Student: A tyrosine sits on a strand of our target, ADP-ribose pyrophosphatase from Dehalococcoides, in a site that mixes aromatic and charged side chains. What does a nanobody need to fit there?

Target sequence: MVEKILSSHYIYCGNLVKLRKVTVELPSGKTAPRELVEHNPCVVVVALDTDGKLLMVKQYRLAAAQDMLELVAGSMDRGETPEESTRRELREEAGYKPNTLRRLGGFYSSPGFLTEYLYVLVATDLEYAPLTAEDTEDIEVFRYTPAEVKAMIANQQITDSKTLAGLMLYFSQTSG

Starting nanobody: EVQLVESGGGLVQAGGSLRLSCVASGITNPLPFMAWYRQPPGNERDWVATIFFLSIDYADSVKGRFTVSRDNAKNTLYLQMNSLEPEDTATYYCWDSINYIWGQGTLVTVSS

Structure prediction before any mutation:
Amino acid sequence: MVEKILSSHYIYCGNLVKLRKVTVELPSGKTAPRELVEHNPCVVVVALDTDGKLLMVKQYRLAAAQDMLELVAGSMDRGETPEESTRRELREEAGYKPNTLRRLGGFYSSPGFLTEYLYVLVATDLEYAPLTAEDTEDIEVFRYTPAEVKAMIANQQITDSKTLAGLMLYFSQTSG
Amino acid sequence: EVQLVESGGGLVQAGGSLRLSCVASGITNPLPFMAWYRQPPGNERDWVATIFFLSIDYADSVKGRFTVSRDNAKNTLYLQMNSLEPEDTATYYCWDSINYIWGQGTLVTVSS
């Protein structure tokens, strides 16, 4: 059932997110308020080395007040395709350029209030070719076998939602 | 199957205006993430503008001169191009980022 937008205005416009207050008309004809957070699309990267190990990163996440183990991911820059963003993010965060990319799918992270859509790509044929970025200097890179990653999921060692979703899409297509 | 067809290109003098259309077919819901790109002769494809959800973002080179709009009843994305310059000469493409589908393109030539 479609909700018709009647009015909208920004409450906050930041570098990462923008908050809107929106008034909608429901299918019933009644009006309702919505709080909507705008966030650029993102990529989540399942990167595999020649041994079949997955590249993962660890970084501090203020919103969770802890270091988190994650797939390489990031917001798409203005004008980037998902493939361009994946190449840039993987080089910035893990130091590798993928020579082969394949789309796996995508998902909304929290569509009840957030516009964030994440593309999931598989990256293979990795070549060492780092890019320097200010916000990635404290990111540590790890390599894990699929079995190790599945065990970490089962043991609550991975709690980042985009990482869990990306890994679920990957494992659902590569296992019987 | 989703298809995108651009139209409205042509020859225009510098300072002129042109409106491009991109009609989407094979869809049941409006496409929330679309973009305009352009490819100048002999060069790589450049980003022009993106519409995602309620927001529109423009490349700095076209901001203030180009305006994106859409008509959901017609499944059509528009690019209004004003104050055209010879540097705007290119084949213009629309793109659906969810389905990774490009249109066939429409040529815009801006004469000096």

Tutor: That is target Tyr119, numbering each chain sequentially rather than by an antibody scheme. All structures and outcomes here are computed predictions, and real binding may differ.

Student: Take F53L, in the binder's CDR2 loop. The starting design has no reliable pose, so Phe53 has no contacts to describe.

Tutor: It is expected to hurt. The mutant cannot be placed reliably either, so contacts offer no explanation. The starting design remains the incumbent, the best so far, on which each mutant is built.

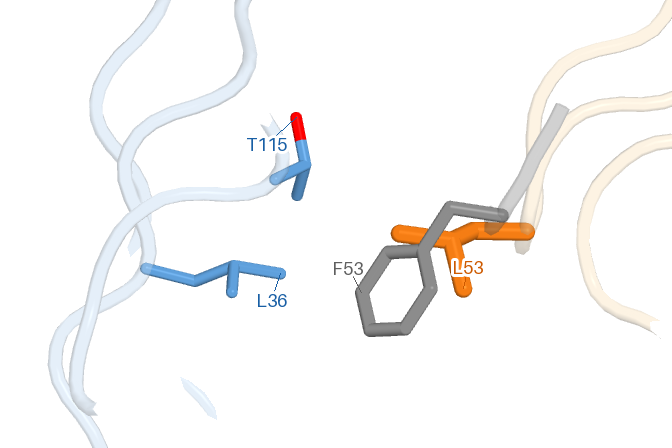
F53L near target Leu36 and Thr115, with the old side chain gray, the new one orange and target residues blue. The close-ups each come from a single predicted structure, whose polar contacts are dashed; only those that persist from model to model count as bonds in the text.

Student: What about F52L, next door? Phe52 likewise has no assignable partners.

Tutor: This replacement is predicted to be advantageous and is carried forward. A pose emerges with Leu52 against target Asn40 and Pro41. Leucine may fit this loop more easily than a rigid ring does.

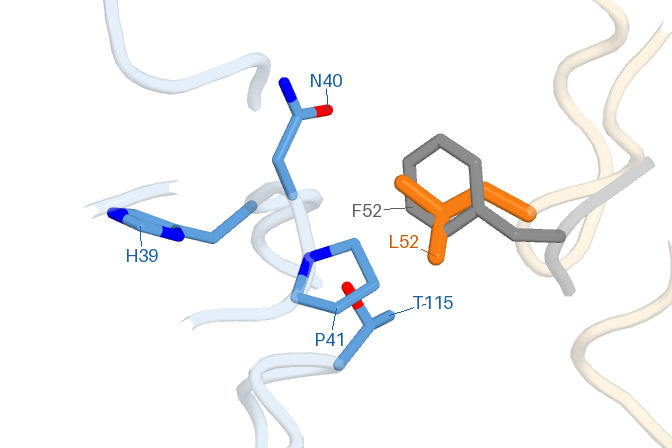
F52L beside target His39, Asn40, Pro41 and Thr115.

Student: Binder Phe53 now rests against target Leu36, Glu38 and Thr115. What does F53Y do?

Tutor: It is predicted to be severely damaging. The model no longer settles on a pose. Tyrosine adds only a hydroxyl, which perhaps lacks room or a hydrogen-bond partner here.

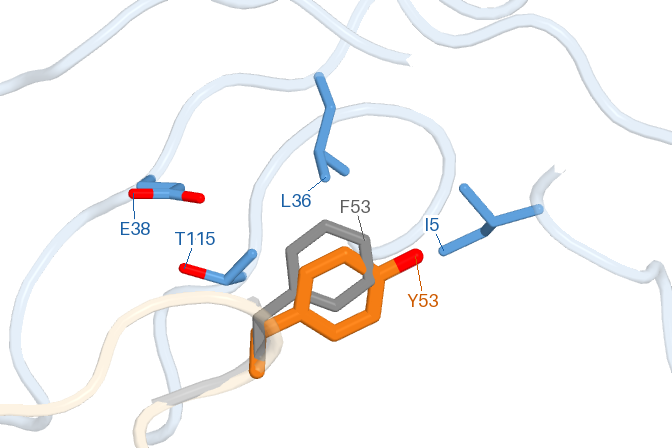
F53Y with target Ile5, Leu36, Glu38 and Thr115.

Student: Consider P32T/F33V/S97T. In CDR1, Pro32 grazes target Tyr108, while Phe33 contacts target Tyr108, Thr115 and Tyr117. In CDR3, Ser97 hydrogen-bonds to target Tyr119 through backbone and side chain.

Tutor: Together they are predicted to be neutral, so the incumbent stays. Thr32 has no steady partner, Val33 brushes target Pro41, and Thr97 preserves serine's bonding, probably because it also has a hydroxyl. Binder Arg45 loses its salt bridge to target Glu84. Individual gains and losses could be cancelling.

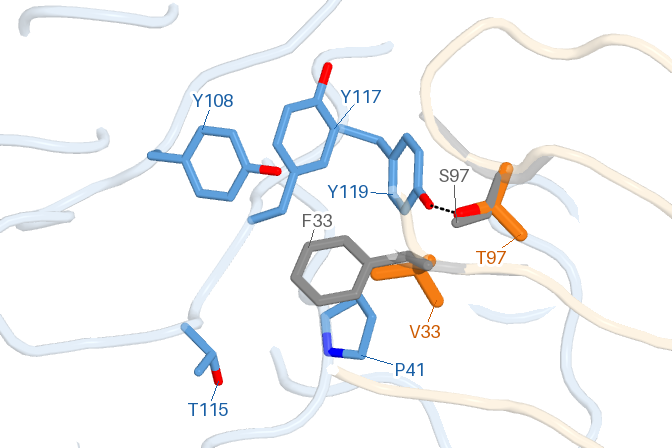
F33V and S97T among target Pro41, Tyr108, Thr115, Tyr117 and Tyr119.

Student: And F33K/F53M/Y58L? Both phenylalanines pack as before, and binder Tyr58 makes a backbone hydrogen bond to target Arg78.

Tutor: The combination is expected to hurt badly. No dependable pose remains. Burying lysine's charge among the target's tyrosines could be costly, but the blame cannot be assigned to one replacement.

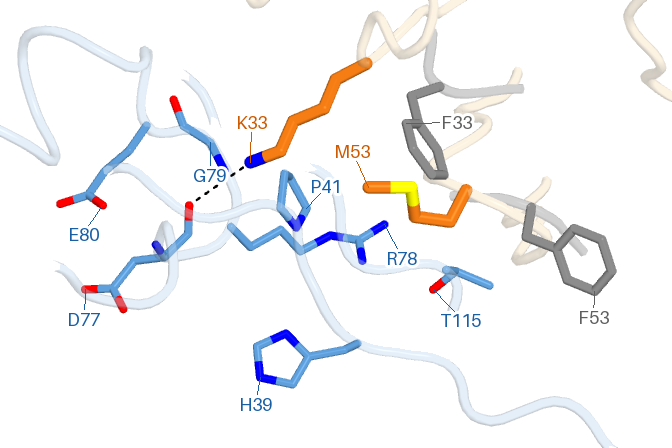
F53M and F33K with target residues including His39, Pro41, Arg78 and Thr115.

Student: In CDR3, Tyr100 lies against target Pro82 and Arg103 and hydrogen-bonds to target Glu83. How does Y100R fare?

Tutor: It is predicted to be strongly deleterious. The binder's placement becomes uncertain. Arginine presumably gives up the ring's packing while bringing positive charge toward target Arg103.

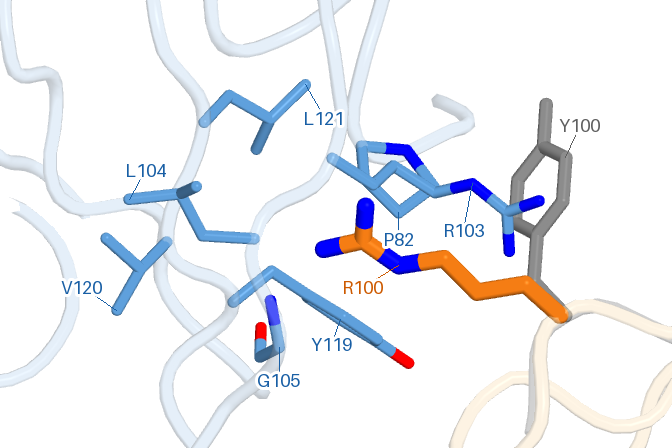
Y100R laid onto the earlier pose, near target Pro82, Arg103 and Tyr119.

Student: What about F33L alone, replacing the ring that touches target Tyr108, Thr115 and Tyr117?

Tutor: That is expected to help, and the mutant becomes the incumbent. Leu33 settles against target Pro41. Binder Ser55 gains a hydrogen bond to target Arg20, although binder Arg45 loses its bridge to target Glu84. A medium-sized hydrophobic side chain may let the loops seat better.

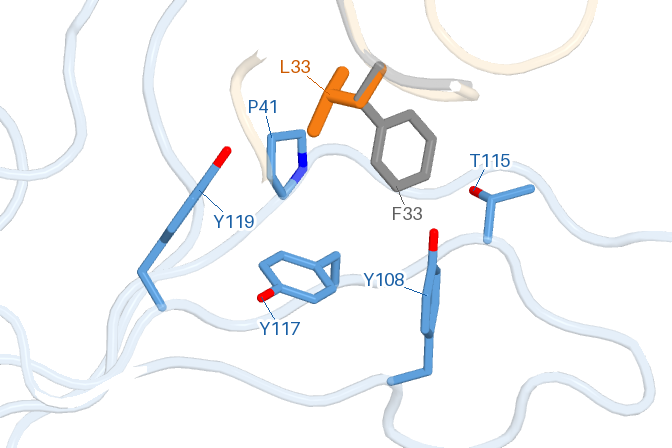
F33L with target Pro41, Tyr108, Thr115, Tyr117 and Tyr119.

Student: Now P32L/F53V/Y100K. Pro32 skims target Tyr108, Phe53 meets target Ile5, Leu36 and Thr115, and Tyr100 contacts target Pro82, Glu83, Arg103 and Tyr119.

Tutor: This mutant is predicted to be damaging. It adopts a different pose, with Leu32 on target Pro41 and Tyr117, and Val53 on target Pro41 and Thr115. Lys100 touches target Thr81 and forms a salt bridge with target Glu84. These contacts apparently fail to make up for the old arrangement, though no single cause is isolated.

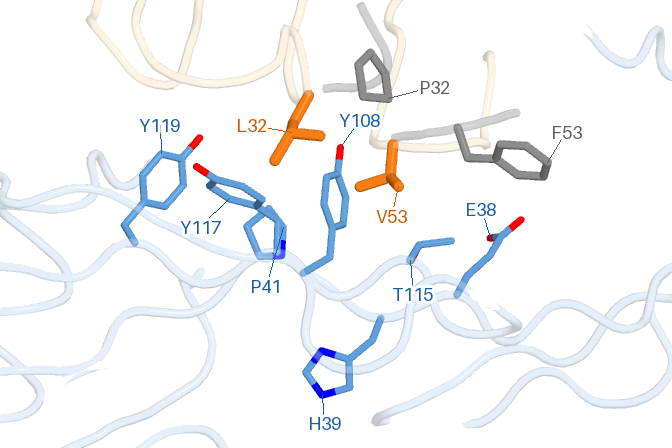
F53V and P32L with target residues including Pro41, Thr115 and Tyr117.

Student: Binder Ser97 currently has just its backbone hydrogen bond to target Tyr119. What happens with S97M?

Tutor: It is predicted to be highly beneficial and joins the incumbent. Met97 keeps that bond, while binder Asp57 gains packing against target Arg78, and binder Trp95 against target Thr81. Methionine's own contacts don't explain so large a gain; its bulk may help position the surrounding interface.

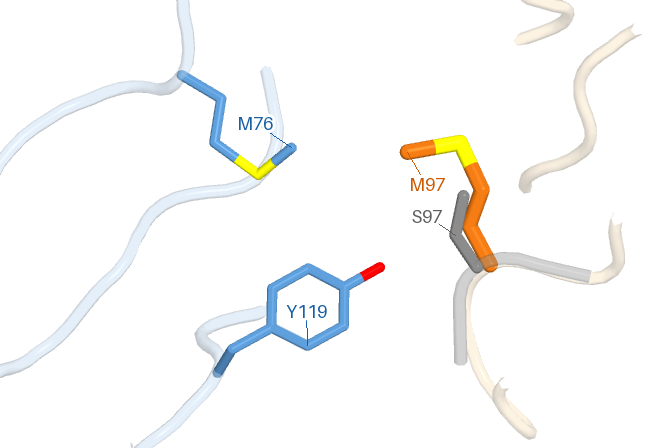
S97M beside target Met76 and Tyr119.

Student: How about S55I/D57Q/I98F? Ser55 hydrogen-bonds to target Tyr10, Arg20 and Glu38. Asp57 packs and forms a salt bridge with target Arg78, and Ile98 leans on target Tyr117.

Tutor: These are predicted to be very damaging together. No trustworthy pose results. Removing a hydroxyl, neutralizing a charge and enlarging a packed side chain could each contribute.

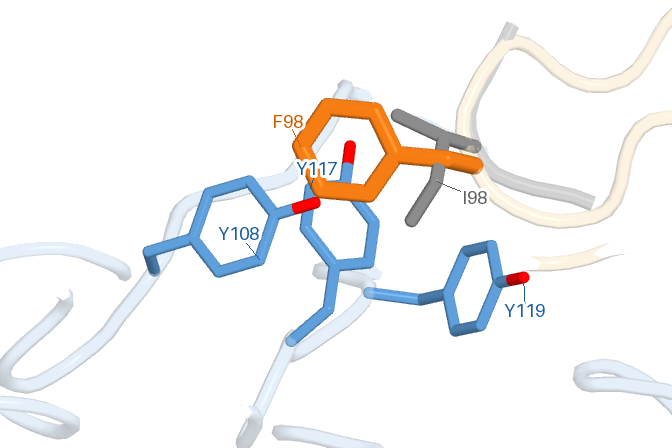
I98F laid onto the earlier pose, near target Tyr108, Tyr117 and Tyr119.

Student: Take L33Y/N99R/Y100D. Leu33 touches target Pro41, and Asn99 has no consistent partner. Tyr100 sits against target Pro82, Arg103 and Tyr119, hydrogen-bonding to target Glu83.

Tutor: This set is expected to hurt. Tyr33 hydrogen-bonds to target Thr115 and packs against it and target Tyr117. Arg99 finds no steady partner, and Asp100 forms a salt bridge with target Arg103. Binder Leu52 regains target Asn40 and Pro41, while binder Ser55 loses its bond to target Arg20. Losing the ring at 100 may outweigh the gains, but the other replacements confound that reading.

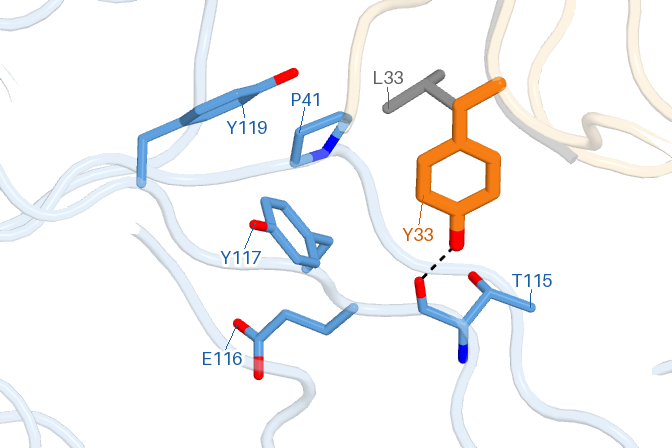
L33Y with target Pro41, Thr115, Glu116, Tyr117 and Tyr119.

Student: Binder Met97 bonds to target Tyr119 through the backbone. What does M97G do?

Tutor: Glycine is predicted to be deleterious. The backbone bond survives, but binder Asp57 and Trp95 lose the packing on target Arg78 and Thr81 that arrived with methionine. This supports an indirect role for the side chain, although glycine's flexibility may matter too.

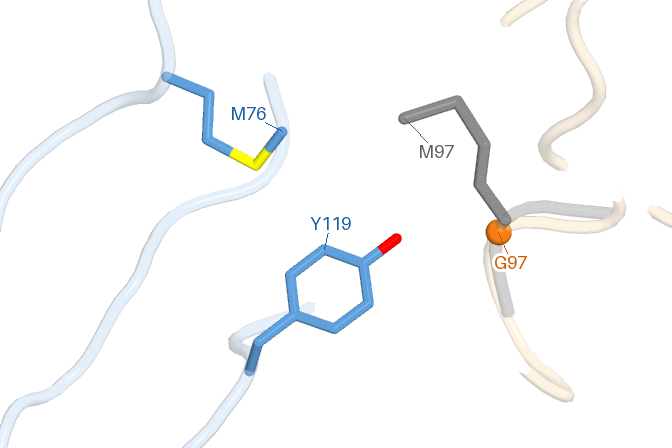
M97G beside target Met76 and Tyr119.

Student: What about F53L in this incumbent, where Phe53 touches only target Leu36?

Tutor: Here it is predicted to be tolerated, with no gain, so the incumbent is unchanged. Leu53 keeps the contact, which apparently needs no ring. The same replacement is expected to hurt the starting design, so background matters.

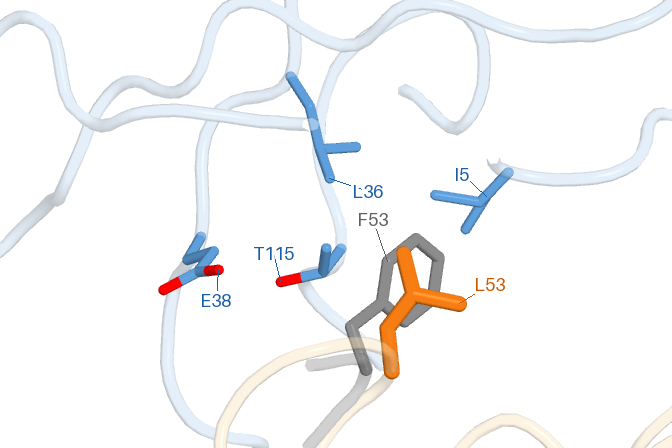
F53L with target Ile5, Leu36, Glu38 and Thr115.

Student: And S55R, replacing the serine that hydrogen-bonds to target Tyr10, Arg20 and Glu38?

Tutor: The swap is predicted to be neutral and is not adopted. Arg55 lies against target Glu38, forms a salt bridge with it and hydrogen-bonds to target Asn40, but approaches the positive target Lys18. Binder Asp57 loses its bridge to target Arg78, and binder Trp95 its contact with target Pro82. Gains and costs seem to balance.

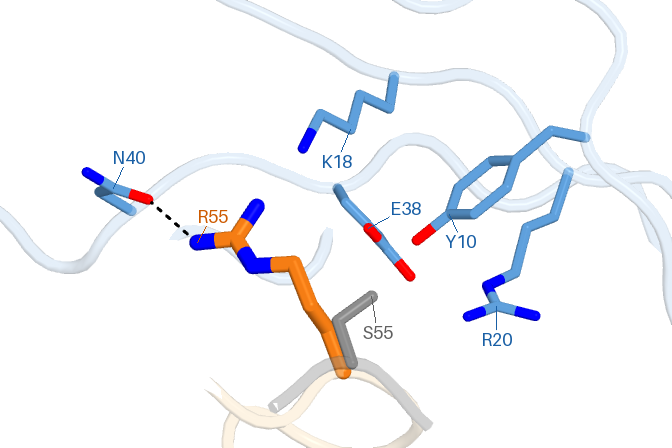
S55R among target Tyr10, Lys18, Arg20, Glu38 and Asn40.

Student: What of F53L/L54I/S55R? Phe53 touches target Leu36, Leu54 contacts target Ile5 and Arg20, and Ser55 has those same hydrogen bonds.

Tutor: The trio is predicted to be advantageous and becomes the incumbent. Leu53 and Ile54 keep their predecessors' partners, and Arg55 behaves as it does alone. Binder Leu52 gains target Thr115, while binder Asp57 loses target Arg78 and binder Trp95 loses target Pro82. Isoleucine's branching may adjust the loop, but L54I never appears alone, so the benefit could come from it or from the combination.

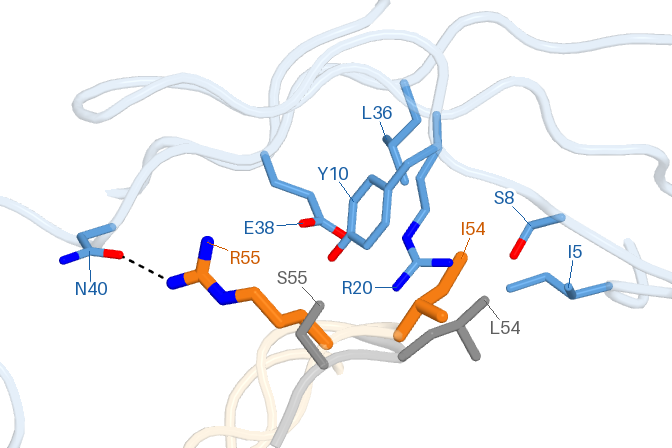
S55R and L54I with target residues including Ile5, Arg20, Glu38 and Asn40.

Student: Which design comes out best overall?

Tutor: The one carrying F33L/F52L/F53L/L54I/S55R/S97M. These replacements together are predicted to be strongly advantageous over the start, and the interface is confidently modelled.

Final sequence: EVQLVESGGGLVQAGGSLRLSCVASGITNPLPLMAWYRQPPGNERDWVATILLIRIDYADSVKGRFTVSRDNAKNTLYLQMNSLEPEDTATYYCWDMINYIWGQGTLVTVSS

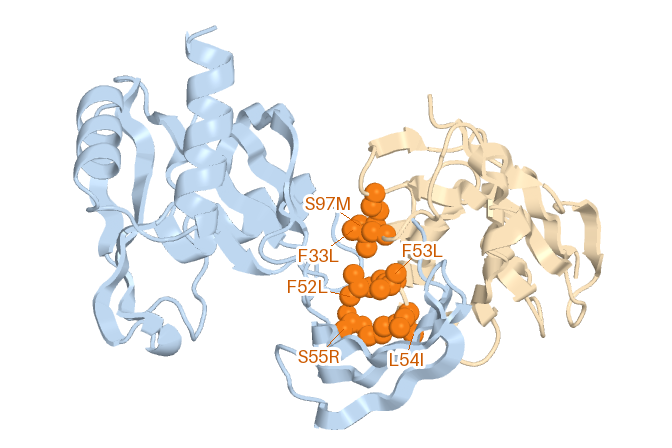
The whole final complex, with the target pale blue, the binder pale orange and side chains differing from the start as orange spheres.

Student: So what does this target want from a binder?

Tutor: The predictions favor aliphatic side chains in CDR1 and CDR2: Leu33 on target Pro41, Leu52 on target Thr115, Leu53 on target Leu36, and Ile54 on target Ile5 and Arg20. Phenylalanine also serves at binder position 53. Position 55 suits a polar partner for target Glu38, either serine or arginine.

In CDR3, they favor Met97, with its backbone bond to target Tyr119, and Tyr100, which combines ring packing with a hydrogen bond to target Glu83. Binder Trp95 and Ile98 cover target Thr81 and Tyr117. Binder Tyr37, Trp47, Tyr58 and Asp60 hold the target's Arg78–Gly79 loop, though none of these supporting residues is varied alone.

The predictions argue against tyrosine at binder position 53, glycine at 97 and arginine at 100. Other charges at 100, and lysine or tyrosine at 33, are suspect, but only from combined mutants. A new salt bridge alone is no assurance of better predicted binding, so judge each replacement by what happens across the whole interface.